Mutating a minibinder against the aspartate carbamoyltransferase regulatory chain

The target was the aspartate carbamoyltransferase regulatory chain from a Planctomycetota bacterium.

Target sequence: MSTTEPSTGSSTRIRQVEAISNGTVVDHIPSAVTLKVAQLLTGSNDQVFVGMNLRSSRSARKGVVKIAGRELDARILSCLALIAPEATVSIIRDYGVVKKFAVPVPDRFEGVARCANPNCVTTHERWTTRFQVVSRQPLIVRCIYCERSFAGADLSLL

Starting binder: MKYRLKDGDFEAIIEFDEPPSSFGFRLNPNIKVEIIFDDEDVNKLIKGEKIEIELDGPEQSITIERL

Backbone model:
Amino acid sequence: MSTTEPSTGSSTRIRQVEAISNGTVVDHIPSAVTLKVAQLLTGSNDQVFVGMNLRSSRSARKGVVKIAGRELDARILSCLALIAPEATVSIIRDYGVVKKFAVPVPDRFEGVARCANPNCVTTHERWTTRFQVVSRQPLIVRCIYCERSFAGADLSLL
Amino acid sequence: MKYRLKDGDFEAIIEFDEPPSSFGFRLNPNIKVEIIFDDEDVNKLIKGEKIEIELDGPEQSITIERL
């Protein structure tokens, strides 16, 4: 980085993930799930930019995902809440944040993840999976069918 | 300067005029990934120390070292 420019750290911005003019930014994503979140959010025609290995006061390592031109629907927000419940979402318009919110964690998750118990009826039958939130920090959910509990981030999304 | 990047069995030699502060690649046509090196990471690369970046949990990582 050059020290001769005003705000020299800002002039090189090589460590910065590409900016978007409009769309959605999901920030404070744990490193372990950052690519998983990126793949969850990305449709066939999307342009998505991912930053990894960022420092965070909330965690030792974090990621950021930026989706150009798209807002997240309710299903995707529910999936995000299950695997990255401490993430924040920013809505971007004209390169500015117009809305920022913590990912809303519902009381229940339905149809968003497989049950990790191989003996669960939902593993062998085509039933909609249903989980009750039993702890929010850390996020722990309980399958209503087999009554086993799991960390939300450990579940496979549908 | 030359750097070795390893990701499991994959290995690439990349060359920069100066120590990099980030490294970019495409995961697929829709997703571009940028790995950000802070000042501590860059200092390790200058000293010839290896850095390890977690990608997909503690057992999935990229290592980067100066040649």

All structures and outcomes here were computed predictions, with no experimental check.

Asn30Ile + Ile36Glu + Glu54Asp decreased predicted affinity, so the starting binder remained the template for further mutations. In a binder loop, Asn30 had hydrogen-bonded to the backbone of target Ser44 and Asp46, which an isoleucine side chain cannot do. Glu36 kept its strand paired with target Met52 and added a bond to the backbone of target Arg55, but the binder shifted and its Glu40 lost a salt bridge to that arginine. Position 54 stayed peripheral.

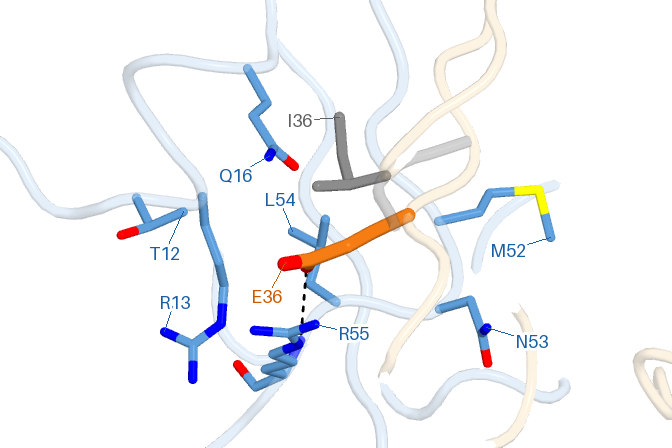
Ile36Glu near target Met52, Leu54 and Arg55, with the old side chain gray, the new one orange and target residues blue. The close-ups each come from a single predicted structure, whose polar contacts are dashed; the description keeps to bonds found in a majority of the models.

Phe10Tyr left predicted affinity about the same and was not kept. Neither ring, on the binder's second strand, made lasting contact with the target.

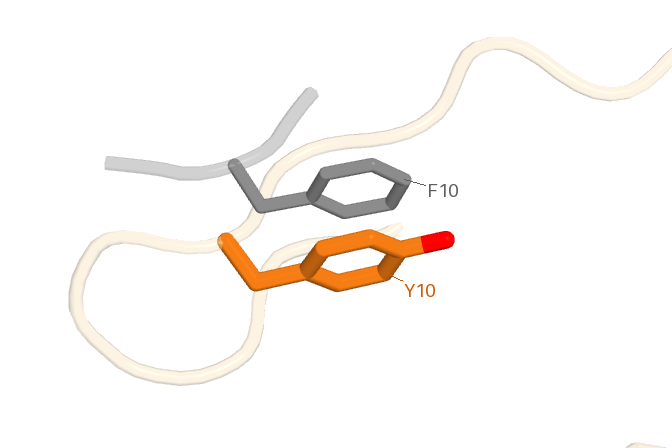
Phe10Tyr, with no target residue close enough to draw.

With Ala12Ser + Asp41Glu + Glu54Arg, predicted affinity increased, and this mutant became the template. On the binder's helix, Glu41 kept the hydrogen bond to target Asn53 and added a salt bridge to target Arg61. Ser12 lay off the interface and Arg54 only grazed it. The binder also moved, its Val33 meeting target Leu35 and its Asp56 bonding to target Ala32 and Lys36. The added charge pairs may have helped, but no single mutation could be credited.

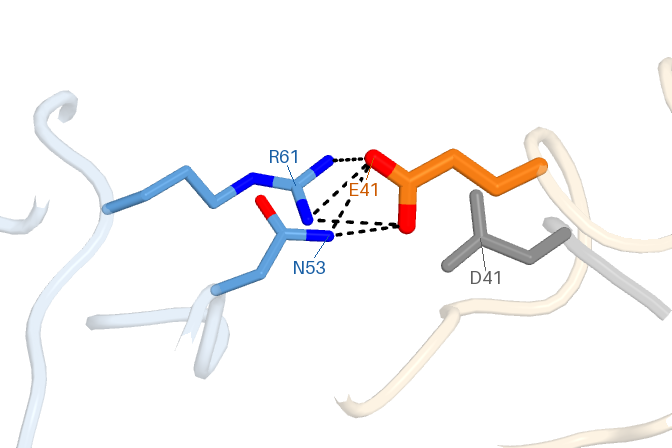
Asp41Glu with target Asn53 and Arg61.

Lys32Tyr + Glu41Asp + Ile53Val lowered predicted affinity. All three positions kept their contacts, including the salt bridge to target Arg61, so these offered no explanation. Elsewhere, binder Leu27 and Val33 lost their packing on the target helix, and binder Asp56 lost its backbone bond to target Ala32.

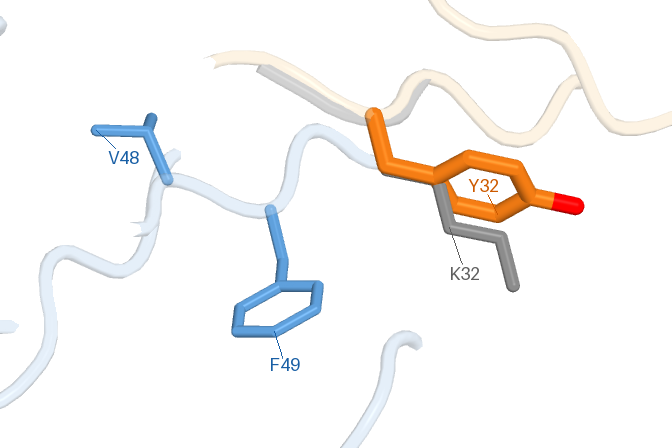
Lys32Tyr beside target Val48 and Phe49.

Ile35Arg made no real difference to predicted affinity, and the template stood. On the fourth strand, arginine rested against target Met52 and Asn53, which isoleucine had only brushed. However, the binder shifted, gaining a salt bridge at its Asp39 while losing those at Asp38, so the effects may have cancelled.

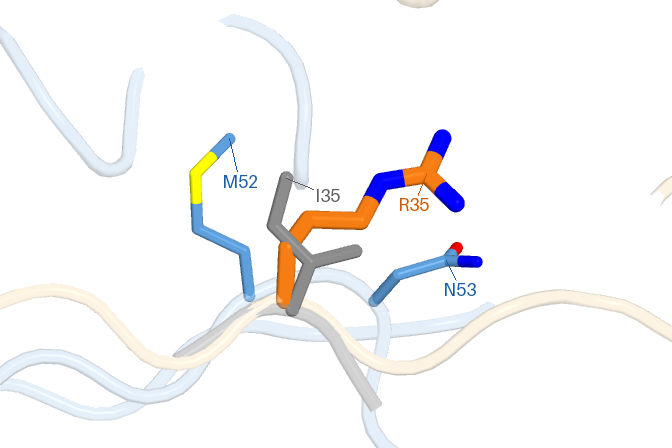
Ile35Arg beside target Met52 and Asn53.

Predicted affinity fell sharply with Leu27Ser + Glu34Thr + Leu55Ile. The small, polar Ser27 gave up leucine's packing on target Gln39, and binder Ile31 lost that partner too. Thr34 preserved the backbone pairing, while loop residue 55 switched from target Ala32 to target Leu35 and Met52. Binder Asp56 also lost its salt bridge to target Lys36, so a poorer fit along the target helix was a plausible cause.

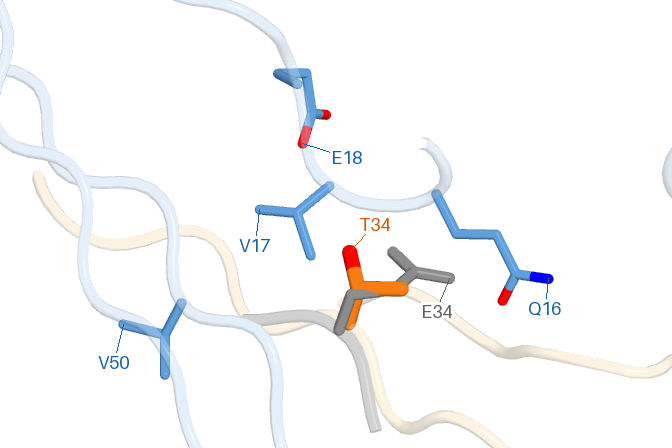
Glu34Thr near target Gln16, Val17, Glu18 and Val50.

Arg26Ser + Asn30Leu + Ile31Trp caused a large decrease in predicted affinity. Leu30 lay against the target loop but could not replace asparagine's hydrogen bonds to it, and Ser26 lost a faint contact with target Gln47. Trp31 kept isoleucine's partners (target Ala38, Gln39, Thr42 and Val48) and added target Val50, though its bulk may have been why binder Leu27 left target Gln39.

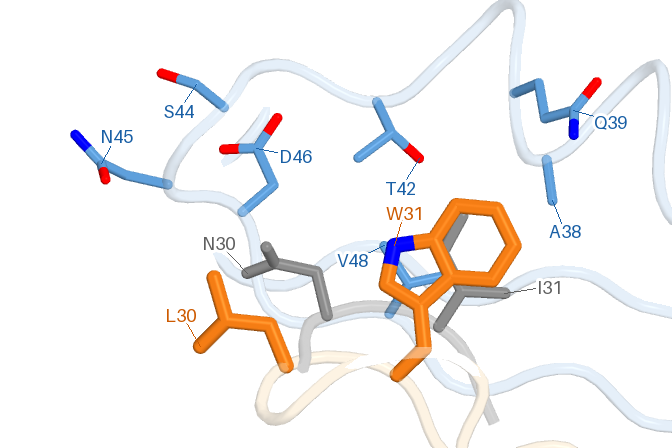
Ile31Trp and Asn30Leu among target Ala38, Gln39, Thr42, Asp46 and Val48.

Arg26Ala, on its own, decreased predicted affinity. This third-strand arginine had only skimmed target Gln47, and alanine made no stable contact, so the local change explained little. The cost may have been indirect, since binder Asp56 lost its bonds to target Ala32 and Lys36, and binder Ile62 came off target Met52.

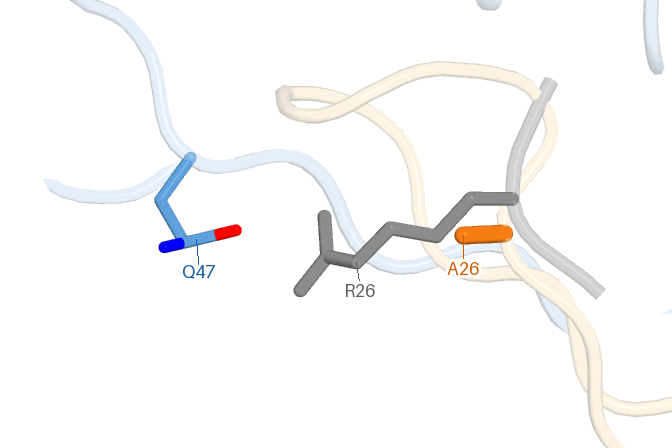
Arg26Ala near target Gln47.

Predicted affinity went down with Glu34Phe. The backbone bonds to target Val50 and Met52 survived, and the ring added packing on target Val17, Glu18 and Phe49. But the binder moved, its Leu27 and Val33 leaving the target helix and its Asp38 losing a salt bridge to target Arg55. Accommodating the ring apparently cost more than it gained.

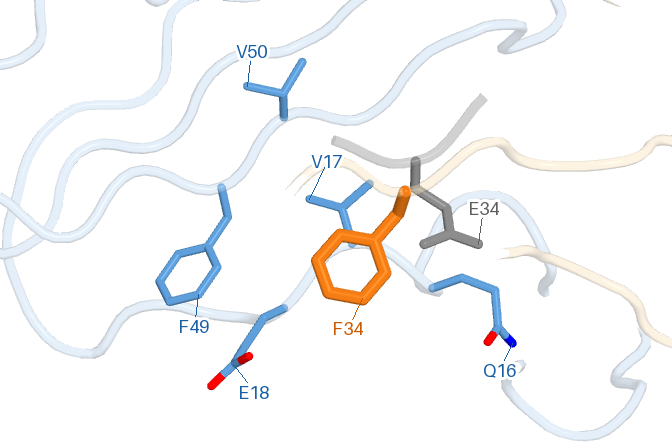
Glu34Phe with target Val17, Glu18 and Phe49.

Leu27Val + Glu41Phe + Leu55Ile greatly reduced predicted affinity. The mutant could not be placed reliably on the target, leaving its contacts unknown. Phenylalanine could not have supplied Glu41's polar bonds to target Asn53 and Arg61, and the replaced leucines had packed against target Gln39 and Ala32, so any of the three could have contributed.

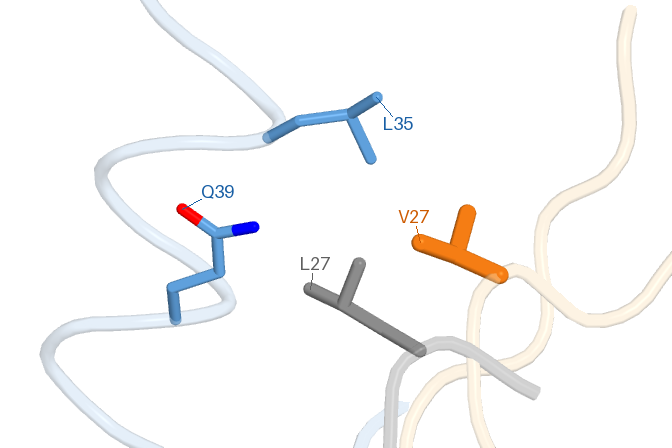
Leu27Val near target Leu35 and Gln39.

For Lys32Phe + Val33Phe + Ile36Asn, predicted affinity dropped steeply, and no dependable bound structure emerged. All three sat on the fourth strand, which paired with the target. Phenylalanine may have overfilled Val33's place against target Leu35, Val50 and Met52, while asparagine was probably a poor substitute for Ile36 against target Leu54.

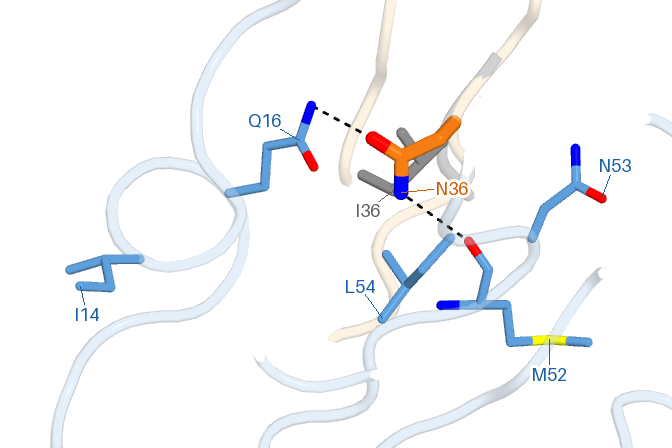
Ile36Asn near target Gln16, Met52, Asn53 and Leu54.

Glu34Val + Ile36Asn + Glu41Asp decreased predicted affinity substantially. Val34 kept the backbone pairing and touched target Arg15. Asn36 hydrogen-bonded to target Asn53 but lost isoleucine's packing on target Gln16 and Leu54, and Asp41 traded target Asn53 and Arg61 for Leu54 and Arg55. The binder shifted and its Val33 left target Met52, suggesting that the nonpolar fit along the strand had suffered.

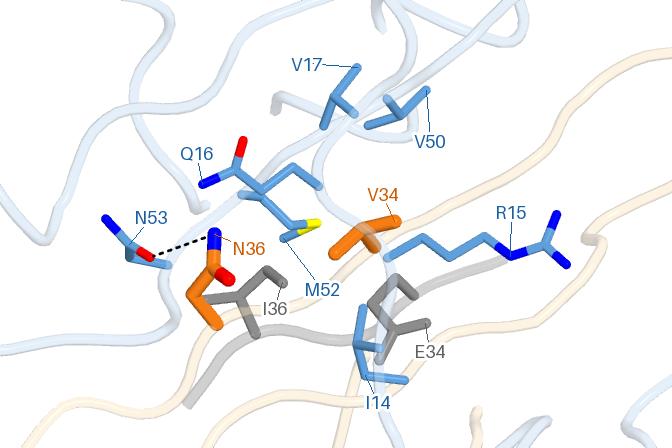
Ile36Asn and Glu34Val near target Arg15, Gln16, Met52 and Asn53, with the old binder overlaid on the new pose.

Asn30Lys + Asp38Asn + Ile53Ser brought a large drop in predicted affinity, with the binder's position too uncertain to read contacts. The mutations removed the amide that bonded to the target loop, the charge that paired with target Arg55 and Arg61, and the fifth-strand side chain that rested on target Asn53. Their effects could not be separated.

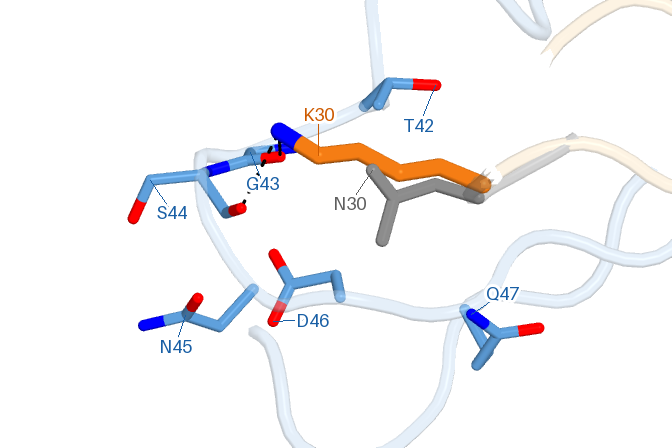
Asn30Lys beside target residues Thr42 to Gln47.

Predicted affinity was far lower for Asn30Gln + Val33Tyr + Ile53Ser, again without a trustworthy placement. Glutamine retained an amide, but its extra length may have misaligned it with the target loop. Tyrosine may have crowded target Val50 and Met52, and serine offered little to pack against target Asn53.

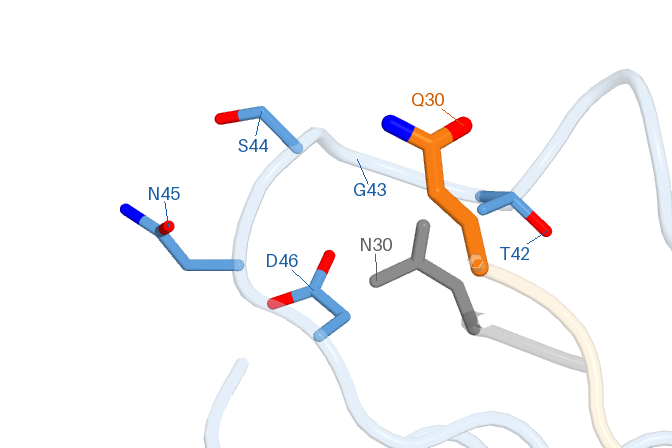
Asn30Gln beside target Thr42, Ser44 and Asp46.

Asp7Phe increased predicted affinity and was carried into the template. On the first strand, aspartate had hardly reached target Leu35, whereas phenylalanine packed against it. A nonpolar ring probably suited that leucine better than a charged carboxylate did.

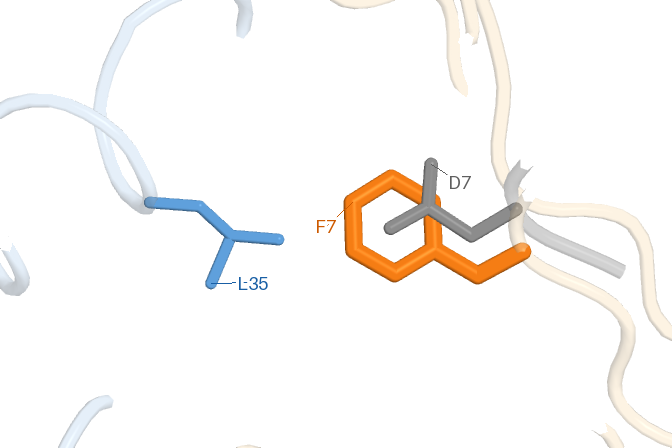
Asp7Phe with target Leu35.

With Asn30Ile + Glu34Gln + Ile35Met, predicted affinity decreased heavily. Gln34 kept the backbone pairing but lost contact with target Gln16, and Met35 settled against target Met52. Ile30 gave up target Thr42 and the hydrogen bonds to target Ser44 and Asp46, which seemed the likeliest cause.

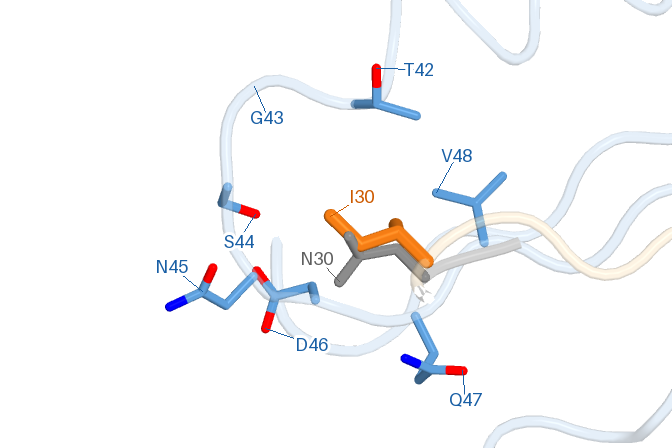
Asn30Ile near target Thr42, Ser44, Asp46 and Val48.

Phe7Leu + Glu34Gln + Asp38Tyr raised predicted affinity, giving a new template. Loop residue Asp38 had formed salt bridges with target Arg55 and Arg61. Tyrosine instead lay against both arginines and target Leu54, and hydrogen-bonded to the Arg55 backbone, while binder Glu40 picked up a salt bridge to target Arg61. Leu7 only grazed target Leu35 and Gln34 lost target Gln16, so Tyr38 was the probable source of the gain, although it was never tested alone.

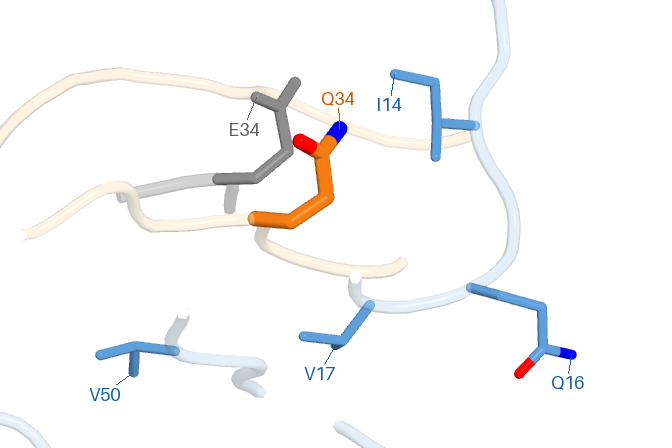
Glu34Gln near target Ile14, Gln16, Val17 and Val50.

Pro20Tyr + Asn30Leu + Lys32Pro cut predicted affinity severely. Loop position 20 stayed off the interface, while Leu30 lost the hydrogen bonds to target Ser44, Asp46 and Val48. Proline has no backbone NH, and Pro32 lost lysine's backbone bond to target Val48 along with its packing on target Phe49. That end of the strand pairing appeared to have frayed.

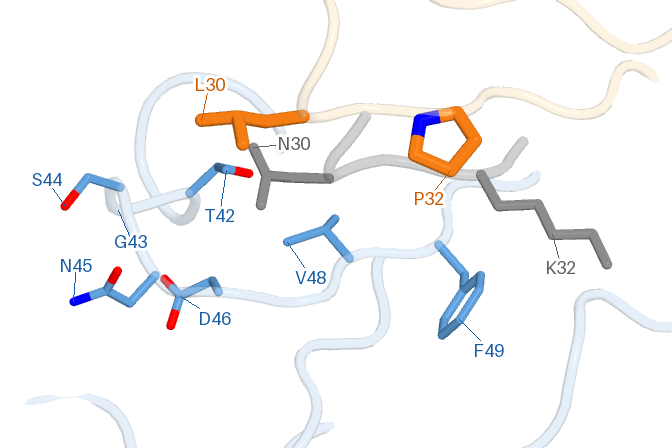
Asn30Leu and Lys32Pro near target Thr42, Asp46, Val48 and Phe49.

The best design overall carried Asp7Leu + Ala12Ser + Glu34Gln + Asp38Tyr + Asp41Glu + Glu54Arg, and its predicted affinity was far above that of the starting binder.

Final binder: MKYRLKLGDFESIIEFDEPPSSFGFRLNPNIKVQIIFYDEEVNKLIKGEKIEIRLDGPEQSITIERL

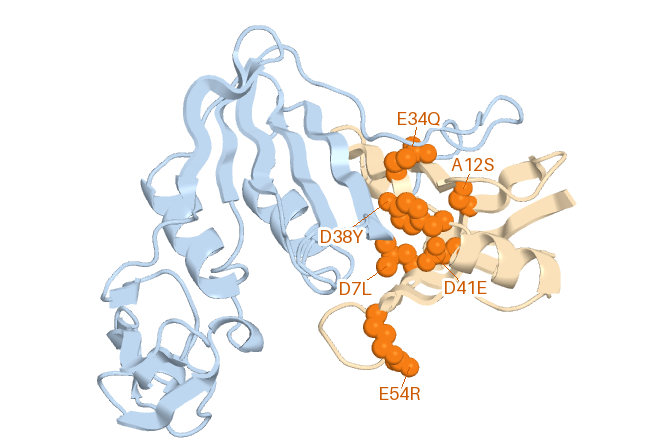
The final complex, with the target pale blue, the binder pale orange and side chains that differ from the start as orange spheres.

The predictions favored a binder whose residues 30 to 36 paired, backbone to backbone, with target Val48, Val50 and Met52. Along that stretch they favored aliphatic side chains: Ile31 against the target helix, Val33 on target Val50 and Met52, and Ile36 on target Leu54. Asn30 supplied a short amide for the backbone of target Ser44 and Asp46, and every mutant replacing it lost predicted affinity, although each carried other mutations.

Around that strand, the preferred design placed Tyr38 and the acidic Glu40 and Glu41 by the target's Asn53, Arg55 and Arg61 patch, and Asp56 opposite target Lys36. It also retained Arg26, Leu27 and Ile53. Phenylalanine at binder position 7 helped beside target Leu35, and leucine there was compatible with the best result.

The predictions argued against alanine at binder position 26 and phenylalanine at 34. On the weaker evidence of combined mutations, they also disfavored proline at 32, large aromatics at 31 or 33, and polar side chains at 36 or 53.